# Design review: a minibinder against a Ramlibacter surface-adhesin E family protein

The target is a surface-adhesin E family protein from Ramlibacter, and the sequence used here may be one domain of it. The site spans several strands, their neighboring loops and the start of a helix.

Target sequence: MKKPVLALCCATMSCAAMASWVRVAEDPEAIAYYDPASVEHTAHVATLWELRDFRRAATSASDRVFRSAKSQTQYDCAAERGRVIVQQPFEGQMGEGRALDAPRIDGDWEAIDPGSARAAVLAQVCGK

Starting binder, 79 residues: MKKKEIKKAKKELEKIFKKFKVSEKERKRIMSLAVQNGDGFAYLFFANVKEFKKFNKELKKLKKKYPGVSLKDLLRALD

Backbone model:
Amino acid sequence: MKKPVLALCCATMSCAAMASWVRVAEDPEAIAYYDPASVEHTAHVATLWELRDFRRAATSASDRVFRSAKSQTQYDCAAERGRVIVQQPFEGQMGEGRALDAPRIDGDWEAIDPGSARAAVLAQVCGK
Amino acid sequence: MKKKEIKKAKKELEKIFKKFKVSEKERKRIMSLAVQNGDGFAYLFFANVKEFKKFNKELKKLKKKYPGVSLKDLLRALD
């Protein structure tokens, strides 16, 4: 008679709970973050998610109150330009709380000001 | 020469803010976000994409009219 074999389940440590946001810049109005795990390259273009965490609540022209925003952005590593594709404001800090509408705005490619938060992100995702 | 152009560009920027009913409290923040992250971040402060696109068109006209005046110059002038 064969005895039943007790299956030993190895506990796997989940690394997924680590914060996805890496701080890259700040000013009196906001702290800038990006998500390194979201970065995807196609040719010279990096596409990723960024976060702006406002130090105080902001109000839109339609009286929407928000405390942070997630943005899908692109960087052209060859031309050193950037653009915003999607903007999603959140009522809470750090992309938490109620999410507001996230339209595609498909912004134009723009030159990146030296010393800006964009410049810091460009350096991270383009190997500057 | 550059100080005189910045003063003129600032006056036109303030007219644009008034046209789009941007509160005085948010003007520096909008400009700071535009400088730091691009004009697309101004969307956060408008009712919809259509109003943002109208504002952005006016801002681009201003930048073209005063090519020696950067958004960083304008942000500093709002202080």
């Amino acid at each position: 008679m064969k005895k039943p074999v007790l299956a030993l389940c190895c506990a796997t440590m989940s690394c997924a709970a680590m914060a996805s946001w890496v701080r890259v810049a700040e000013d009196p109005e906001a702290i800038a973050y990006y998500d390194p795990a979201s970065v995807e390259h196609t040719a010279h273009v990096a596409t990723l998610w960024e976060l702006r965490d406002f130090r105080r609540a902001a109000t839109s022209a339609s009286d929407r109150v928000f405390r942070s925003a997630k943005s899908q952005t692109q960087y052209d590593c060859a031309a050193e330009r950037g653009r915003v594709i999607v903007q999603q404001p959140f009522e809470g800090q750090m992309g938490e709380g109620r999410a507001l509408d996230a339209p595609r705005i498909d912004g134009d490619w723009e030159a990146i000001d030296p010393g800006s938060a964009r410049a810091a992100v460009l350096a991270q995702v383009c190997g500057k | 020469m550059k100080k005189k152009e910045i003063k003129k560009a600032k006056k036109e920027l303030e007219k644009i803010f008034k046209k789009f009913k941007v509160s005085e409290k948010e003007r520096k923040r909008i400009m700071s976000l535009a400088v730091q992250n691009g004009d697309g971040f101004a969307y956060l402060f408008f009712a919809n994409v259509k109003e943002f696109k109208k504002f952005n068109k006016e801002l681009k006209k201003l930048k073209k009219k005063y090519p020696g005046v950067s958004l960083k110059d304008l942000l500093r002038a709002l202080d």

Every structure and outcome here is computed, so each verdict rests on a predicted interface and not on an experiment. Each round modifies the baseline, the best design so far. Substituted residues always belong to the binder, and the residues they contact belong to the target.

## The strand face and the Phe66 patch

Round 1 puts glycine in place of Asn37 and proline in place of Leu44. Asn37 hydrogen-bonds to target Arg52, while Leu44, in helix 3, rests on Phe54, Phe66, Ala69, Gln87 and Pro89. The modelled interface improves, and both substitutions enter the baseline. Gly37 keeps a backbone hydrogen bond to Arg118, and Pro44 still covers Phe66, Gln87 and Pro89. Binder Leu33 now reaches Arg52, so the smaller residues may let their neighbors settle closer.

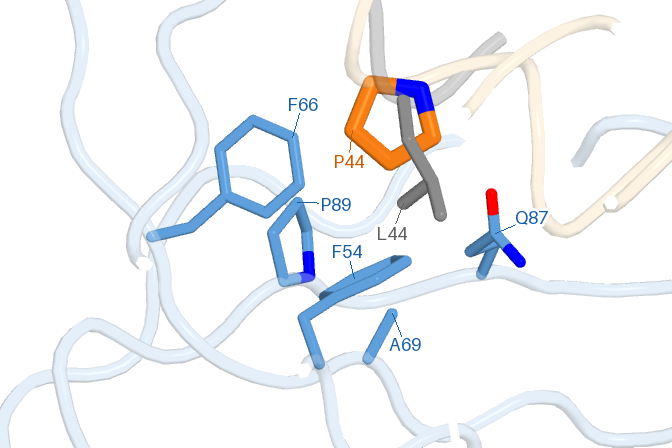
Proline (new, orange) in place of Leu44 (old, gray), with target Phe54, Phe66, Gln87 and Pro89 in blue. Throughout, dashed lines are the polar contacts of just the one model drawn; the discussion ignores those that don't recur across predictions.

Round 2 tries leucine in place of Glu26, lysine in place of Arg29, tyrosine in place of Phe41 and threonine in place of Pro44. Glu26 and Arg29 hold the target's Arg56–Thr59 stretch, Phe41 lies on Glu50, Arg52 and Ser71, and Pro44 sits against Phe66. The variant underperforms badly in silico. Tyr41 and Thr44 keep similar footing, but positions 26 and 29 lose their hydrogen bonds to the target backbone, the likelier cause.

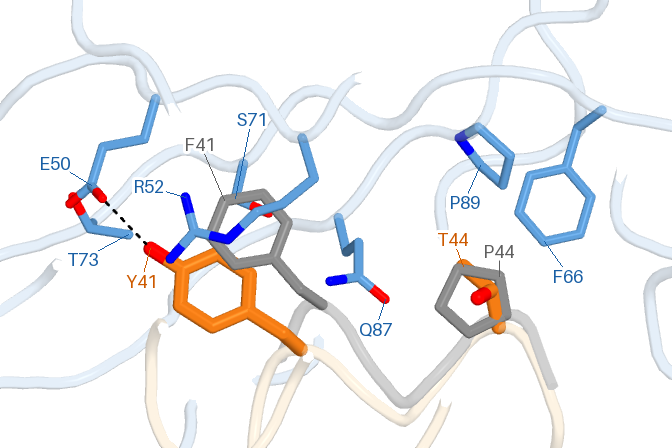
Tyrosine in place of Phe41 and threonine in place of Pro44, with target Glu50, Arg52 and Phe66.

Round 3 sets glutamate in place of Pro44 and tyrosine in place of Phe45. Both old residues touch Phe66, and Phe45 also meets Phe54 and Ala58. The modelled interaction gets much weaker. The binder shifts, and both new side chains only graze the target, suggesting that this nonpolar patch accommodates added polarity poorly.

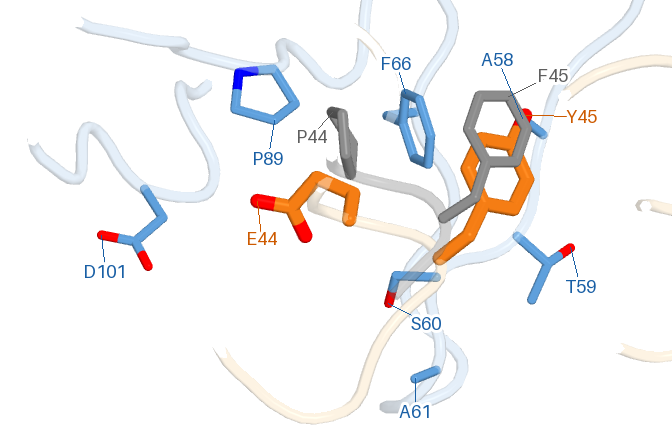
Glutamate in place of Pro44 and tyrosine in place of Phe45, with target Ala58, Phe66 and Pro89.

Round 4 pairs tyrosine in place of Phe45, on that same patch, with isoleucine in place of Leu71, which brushes Asp113. The pair is predicted to be severely damaging. No reliable pose emerges, so contacts cannot explain the result, although the tyrosine shared with round 3 is a suspect.

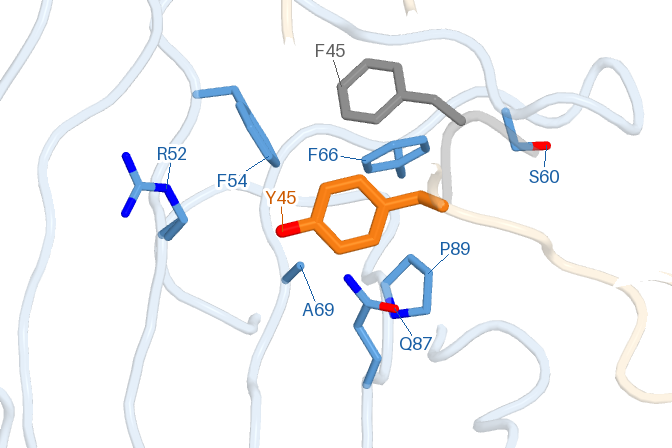
Tyrosine in place of Phe45, with target Phe54, Ser60 and Phe66.

## Helices 2 and 3 across the site

Round 5 introduces arginine in place of Ser32 and leucine in place of Gln36, both in helix 2. Each original hydrogen-bonds to Asp27, and Gln36 also forms a backbone bond with Arg118. The modelled interface deteriorates sharply. Arg32 leans on target Glu29 without a salt bridge, and Leu36 lies against target Glu26, Asp27 and Ala30. This packing probably cannot repay the lost hydrogen bonds.

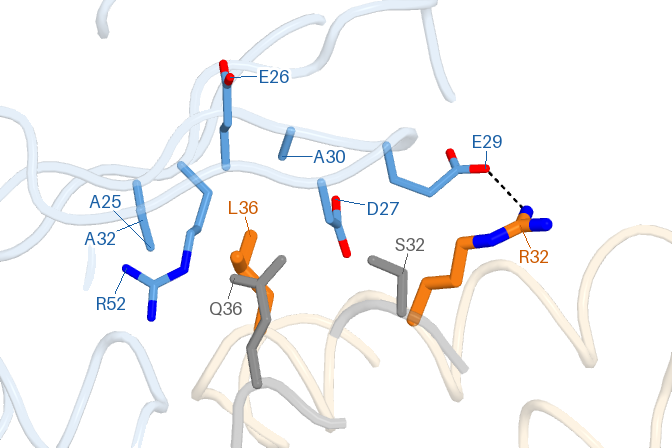
Leucine in place of Gln36 and arginine in place of Ser32, with target Asp27, Glu29 and Ala30.

Round 6 combines isoleucine in place of both Glu26 and Phe45, leucine in place of Gly40 and methionine in place of Lys60. Glu26 and Phe45 share Ala58, Gly40 skims Val84 and Gln87, and Lys60 just reaches Glu110. In silico, the combination underperforms by a wide margin. Leu40 and Met60 add packing, but Ile26 disengages and Ile45 leaves Phe54 and Phe66. A short, branched side chain seems a poor stand-in for the ring.

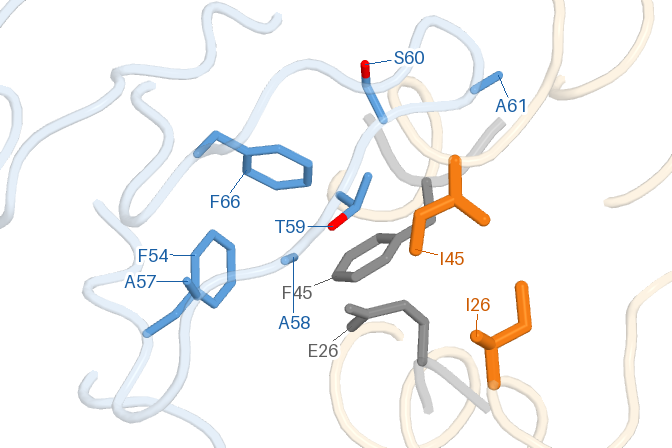
Isoleucine in place of both Phe45 and Glu26, with target Phe54, Ala58, Thr59 and Phe66.

Round 7 puts lysine in place of Ser23, tryptophan in place of Phe41 and methionine in place of Tyr43. Ser23, in a loop, has no lasting contact, Phe41 lies on Glu50, Arg52 and Ser71, and Tyr43 meets Pro103 and Ile105. The modelled interaction gets stronger, and all three carry forward. Lys23 forms a salt bridge with Asp63, Trp41 extends onto Leu51, Ala69 and Lys70, and Met43 keeps the tyrosine's partners. Binder Lys25 also engages Arg56 and Thr59. Both the broader ring and the new charge pair plausibly contribute.

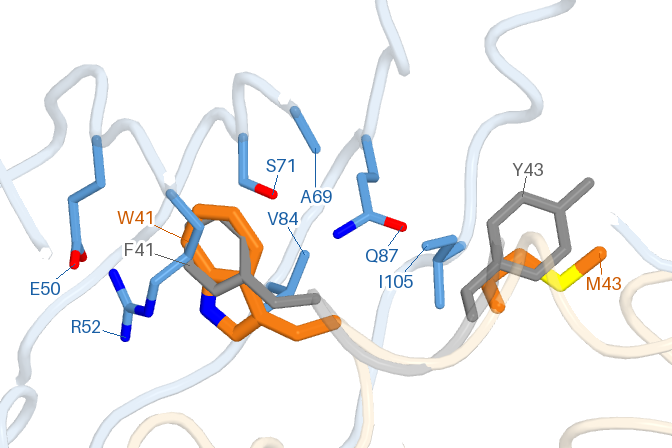
Tryptophan in place of Phe41 and methionine in place of Tyr43, with target Glu50, Arg52, Ala69 and Ile105.

Round 8 brings tryptophan in place of Glu26, glutamate in place of Arg29, serine in place of Gly38 and tyrosine in place of Phe46. Glu26 bonds to the Thr59 backbone and Arg29 pairs with target Glu29, while Gly38 and Phe46 make only glancing contact. The set is predicted to be highly damaging, and no dependable pose results. One possibility is that the new glutamate repels the arginine's former acidic partner.

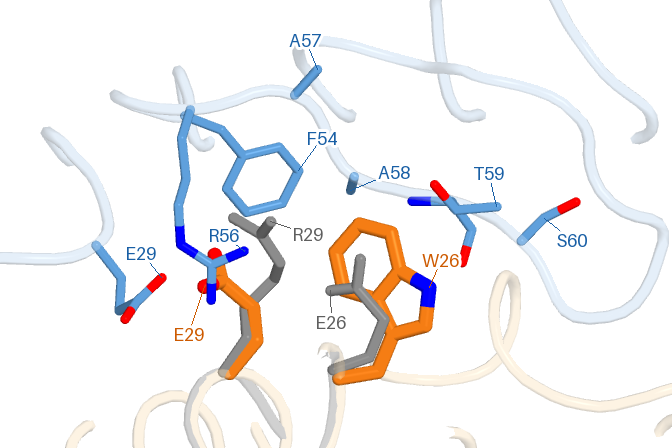
Glutamate in place of Arg29 and tryptophan in place of Glu26, laid onto the baseline pose beside target Glu29, Arg56 and Thr59.

Round 9 tests phenylalanine in place of Gly40, which skims Val84, Gln87 and Ile105, and asparagine in place of Phe45, which covers Ala58, Thr59 and Phe66. The modelled interface deteriorates greatly. Phe40 finds Thr73, Val84 and Arg118, but Asn45 offers only a hydrogen bond to the Thr59 backbone. Bulk at position 40 may fail to offset the lost ring, or may itself displace the binder.

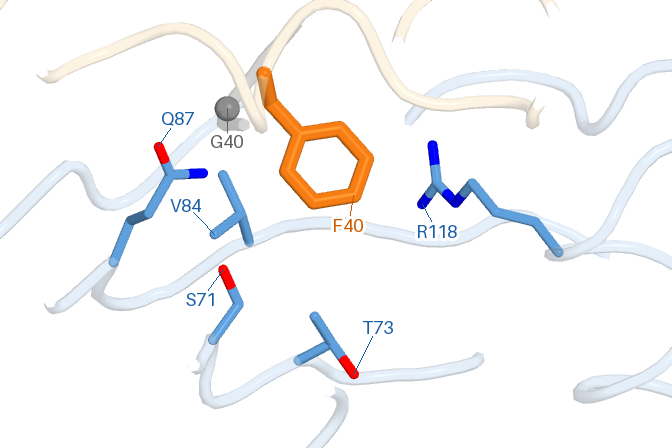
Phenylalanine in place of Gly40, with target Thr73, Val84 and Arg118.

## The target's Arg56–Asp63 segment

Round 10 uses arginine in place of Lys23, glutamate in place of Lys25, leucine in place of Glu26 and threonine in place of Val35. The first three all contact Thr59, while Val35 brushes Asp113 and Ser116. The variant underperforms in silico. Thr35 behaves like valine, but the others lose steady contact, which probably explains the decline. Even arginine, with its charge preserved, does not keep the Asp63 bridge here.

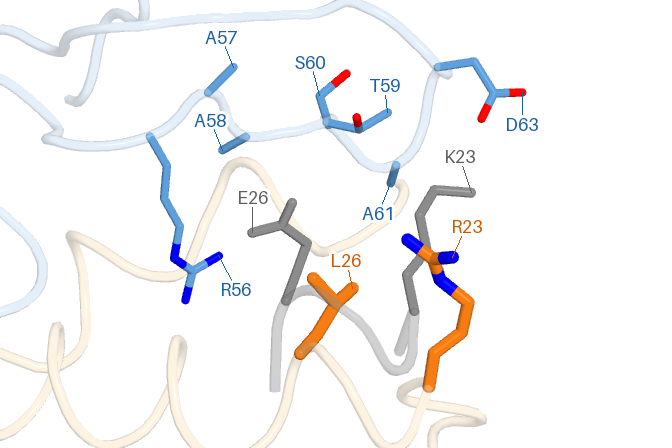
Arginine in place of Lys23 and leucine in place of Glu26, with target Ala58, Thr59 and Asp63.

Round 11 has asparagine in place of Gly37, whose backbone bonds to Arg118, and glutamate in place of Phe45, which rests on Ala58, Thr59 and Phe66. The modelled interaction gets far weaker. Asn37 regains its bond to Arg52, but Glu45 hardly engages. A carboxylate facing a largely nonpolar patch is a likely cost, and losing the glycine may add to it.

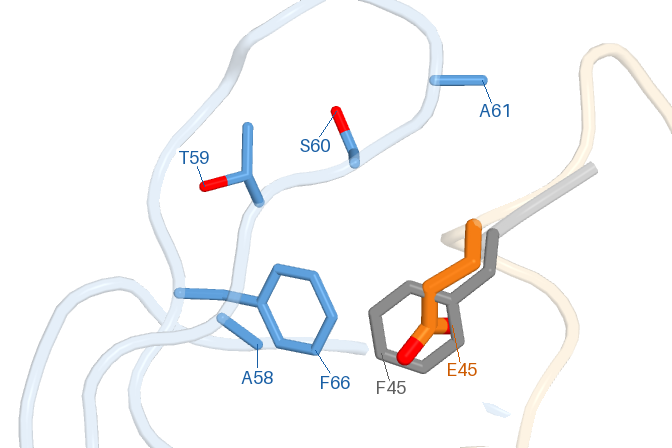
Glutamate in place of Phe45, with target Ala58, Thr59 and Phe66.

Round 12 puts glutamate in place of Lys25, Asp39 and Ala42, and aspartate in place of Phe46. Lys25 bonds to Arg56 and Thr59, Asp39 contacts Glu110, and Ala42 and Phe46 graze Gln87 and Ala61, respectively. These substitutions are predicted to be strongly damaging. Asp46 hydrogen-bonds to Ser60 and Ser62 and Glu42 reaches Pro103, but the binder shifts, losing bonds to Glu110, Ala117 and Arg118. So much negative charge may suit an acid-rich site poorly.

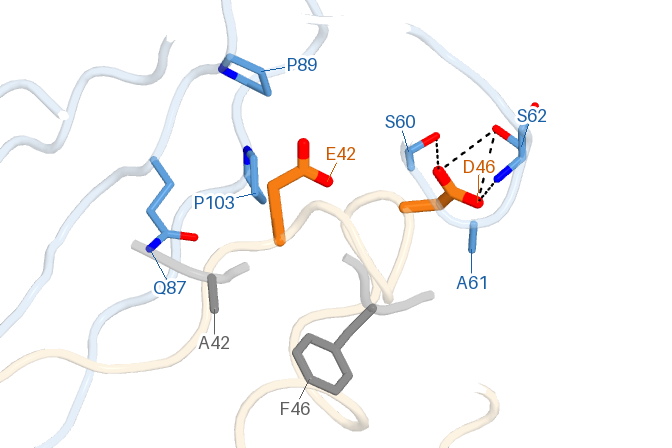
Aspartate in place of Phe46 and glutamate in place of Ala42, with the old binder laid onto the new pose beside target Ser60, Ser62 and Pro103.

Round 13 tries glutamine in place of Lys25, histidine in place of Arg29 and leucine in place of Met43. Lys25 holds Thr59, Arg29 links target Glu29 with the Arg56 and Ala57 backbone, and Met43 lies on Pro103 and Ile105. The modelled interface deteriorates markedly. Gln25 turns to target Glu29, His29 lacks the salt bridge and the Ala57 bond, and Leu43 loses most of its packing. The replacements may simply lack the reach or charge required.

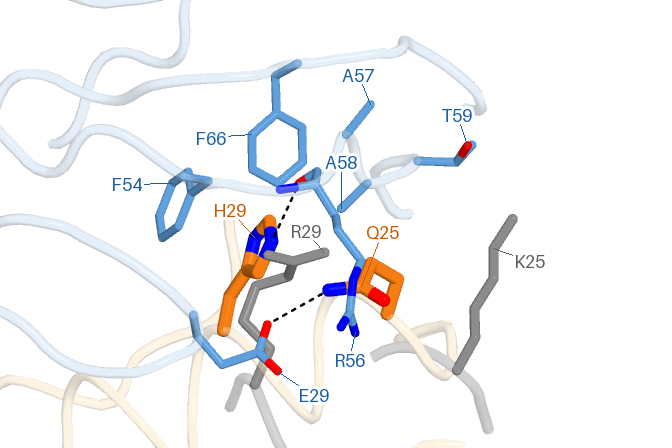
Histidine in place of Arg29 and glutamine in place of Lys25, with target Glu29, Arg56 and Thr59.

## The acidic rim and the start of the target helix

Round 14 changes helix 4, with methionine in place of Phe52, which lightly touches Ile105, and aspartate in place of Lys60, which pairs with Asp108. The pair is predicted to be tolerated, with little difference either way, and the baseline stays. Met52 keeps the light contact and Asp60 has no stable partner, so this salt bridge appears dispensable.

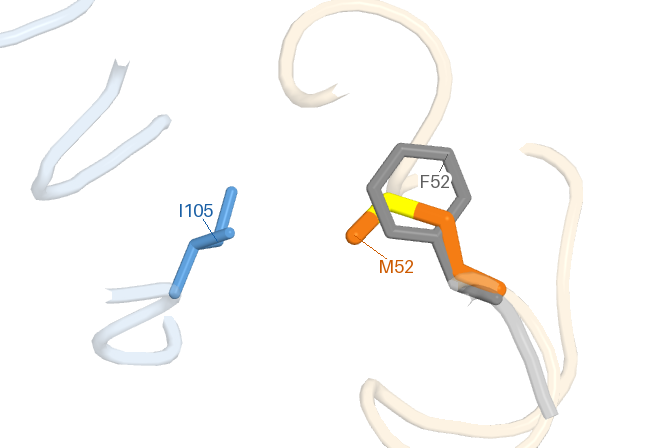
Methionine in place of Phe52, with target Ile105.

Round 15 sets leucine in place of Lys23, serine in place of Gln36 and methionine in place of both Leu33 and Phe46. Lys23 pairs with Asp63, Gln36 bonds to Ala117 and Arg118, Leu33 meets Phe54, and Phe46 skims Ala61. The modelled interaction gets weaker. The methionines keep the old contacts, but Leu23 loses the salt bridge and Ser36 retains only backbone-to-backbone bonds. Those polar losses may be responsible, along with binder Trp41 slipping off Glu50 and Leu51.

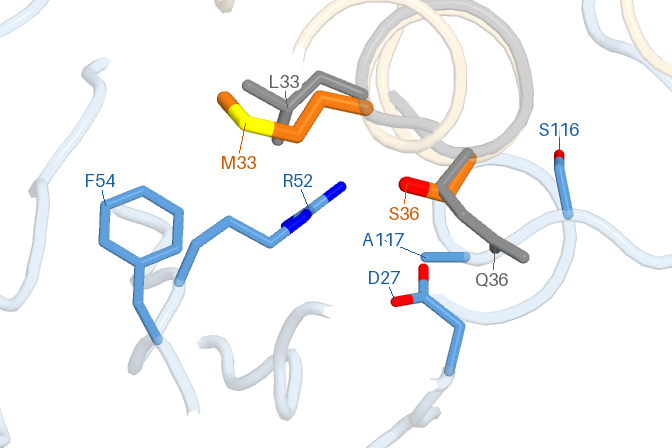
Serine in place of Gln36 and methionine in place of Leu33, with target Phe54, Ser116 and Ala117.

Round 16 introduces tyrosine in place of Glu26, glutamate in place of Leu33 and leucine in place of Gln36. The originals contact Thr59, Phe54 and Ala117, respectively, among others. This variant heavily underperforms in silico. Tyr26 hydrogen-bonds to Thr59 and Glu33 forms a salt bridge with Arg52, yet Leu36 loses the Arg118 bond, and binder Lys23 and Lys25 shed contacts. The local gains seem to come at the expense of the wider fit.

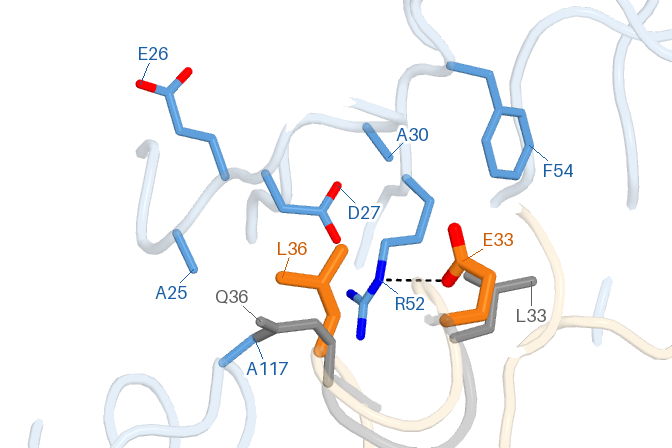
Leucine in place of Gln36 and glutamate in place of Leu33, with target Asp27, Arg52, Phe54 and Ala117.

Round 17 uses glutamine in place of Glu26, which contacts Ala58 and Thr59, and alanine in place of Ser32, which hydrogen-bonds to Asp27. The modelled interface deteriorates steeply. Gln26 keeps the Thr59 bond but leaves Ala58, Ala32 loses the Asp27 bond, and binder Lys23 and Lys25 loosen. Helix 2 may be sensitive to small changes, though the contacts only partly explain so large an effect.

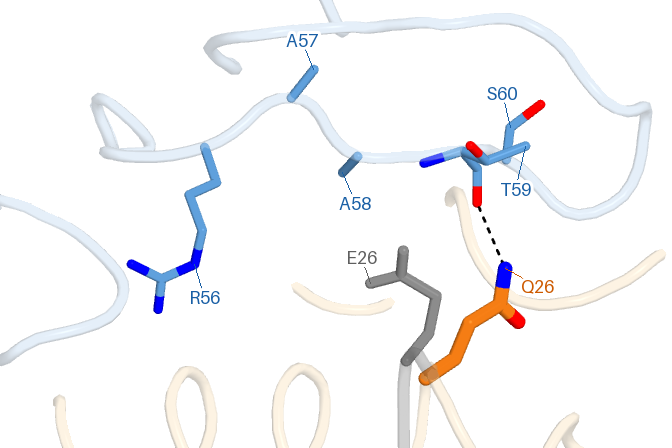
Glutamine in place of Glu26, with target Ala58 and Thr59.

Round 18 combines glutamate in place of Gln36, isoleucine in place of Asp39, arginine in place of Lys72 and tyrosine in place of Leu75. Gln36 bonds to Ala117 and Arg118, Asp39 sits against the like-charged Glu110, and Lys72 and Leu75, in helix 5, have no lasting contact. The variant outperforms in silico and becomes the baseline. Glu36 stays bonded to Ala117 and Arg118 despite nearby Asp27, Ile39 keeps the backbone bond to Glu110, Arg72 forms a salt bridge with Asp113, and Tyr75 grazes Pro28 and Glu29. Less repulsion at position 39 and the new bridge are plausible contributors, though neither is isolated.

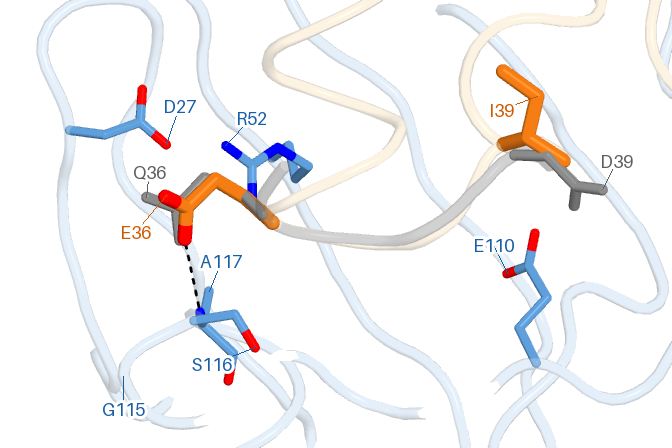
Glutamate in place of Gln36 and isoleucine in place of Asp39, with target Asp27, Glu110 and Ala117.

## The whole interface

The best design comes from round 18 and also carries the substitutions of rounds 1 and 7. Its modelled interaction is far stronger than that of the starting binder, and its interface is predicted with confidence.

Final sequence: MKKKEIKKAKKELEKIFKKFKVKEKERKRIMSLAVEGGIGWAMPFFANVKEFKKFNKELKKLKKKYPGVSLRDLYRALD

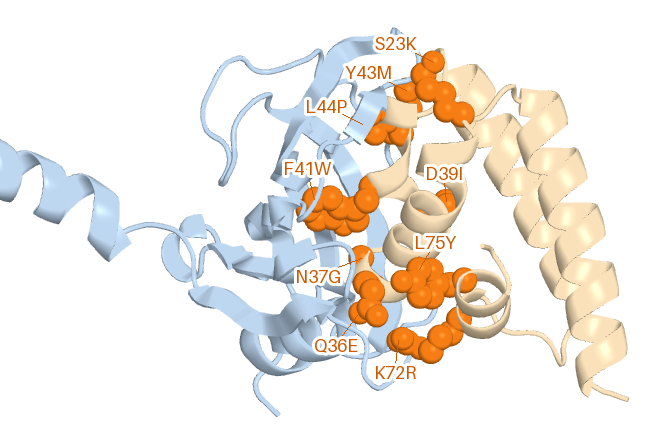
The final complex, with the target pale blue, the binder pale orange and side chains that differ from the start as orange spheres.

Because every round changes several residues, the preferences at single positions are inferences. At the center, the predictions favor nonpolar side chains in binder helix 3: broad Trp41 on the target strands, flexible Met43 against target Pro103 and Ile105, and compact Pro44 with aromatic Phe45 on target Phe66. Every variant that replaces Phe45, even with tyrosine, fares far worse.

Along the target's Arg56–Asp63 segment, they favor long, charged binder residues that can form hydrogen bonds or salt bridges: Lys23, Lys25, Glu26 and Arg29. Near the target helix, the favored binder has glutamine or glutamate at 36, glycine at 37, uncharged isoleucine at 39 and arginine at 72. Binder positions 52 and 60 look more permissive.

The predictions argue against polar residues at binder positions 44 and 45, leucine at 36, replacing Glu26, Arg29 or Ser32, and adding several acids at once. Bulk at binder position 40 remains unresolved, since it appears only alongside the loss of Phe45. Overall, they favor new contacts that leave the nonpolar center and its polar anchors in place.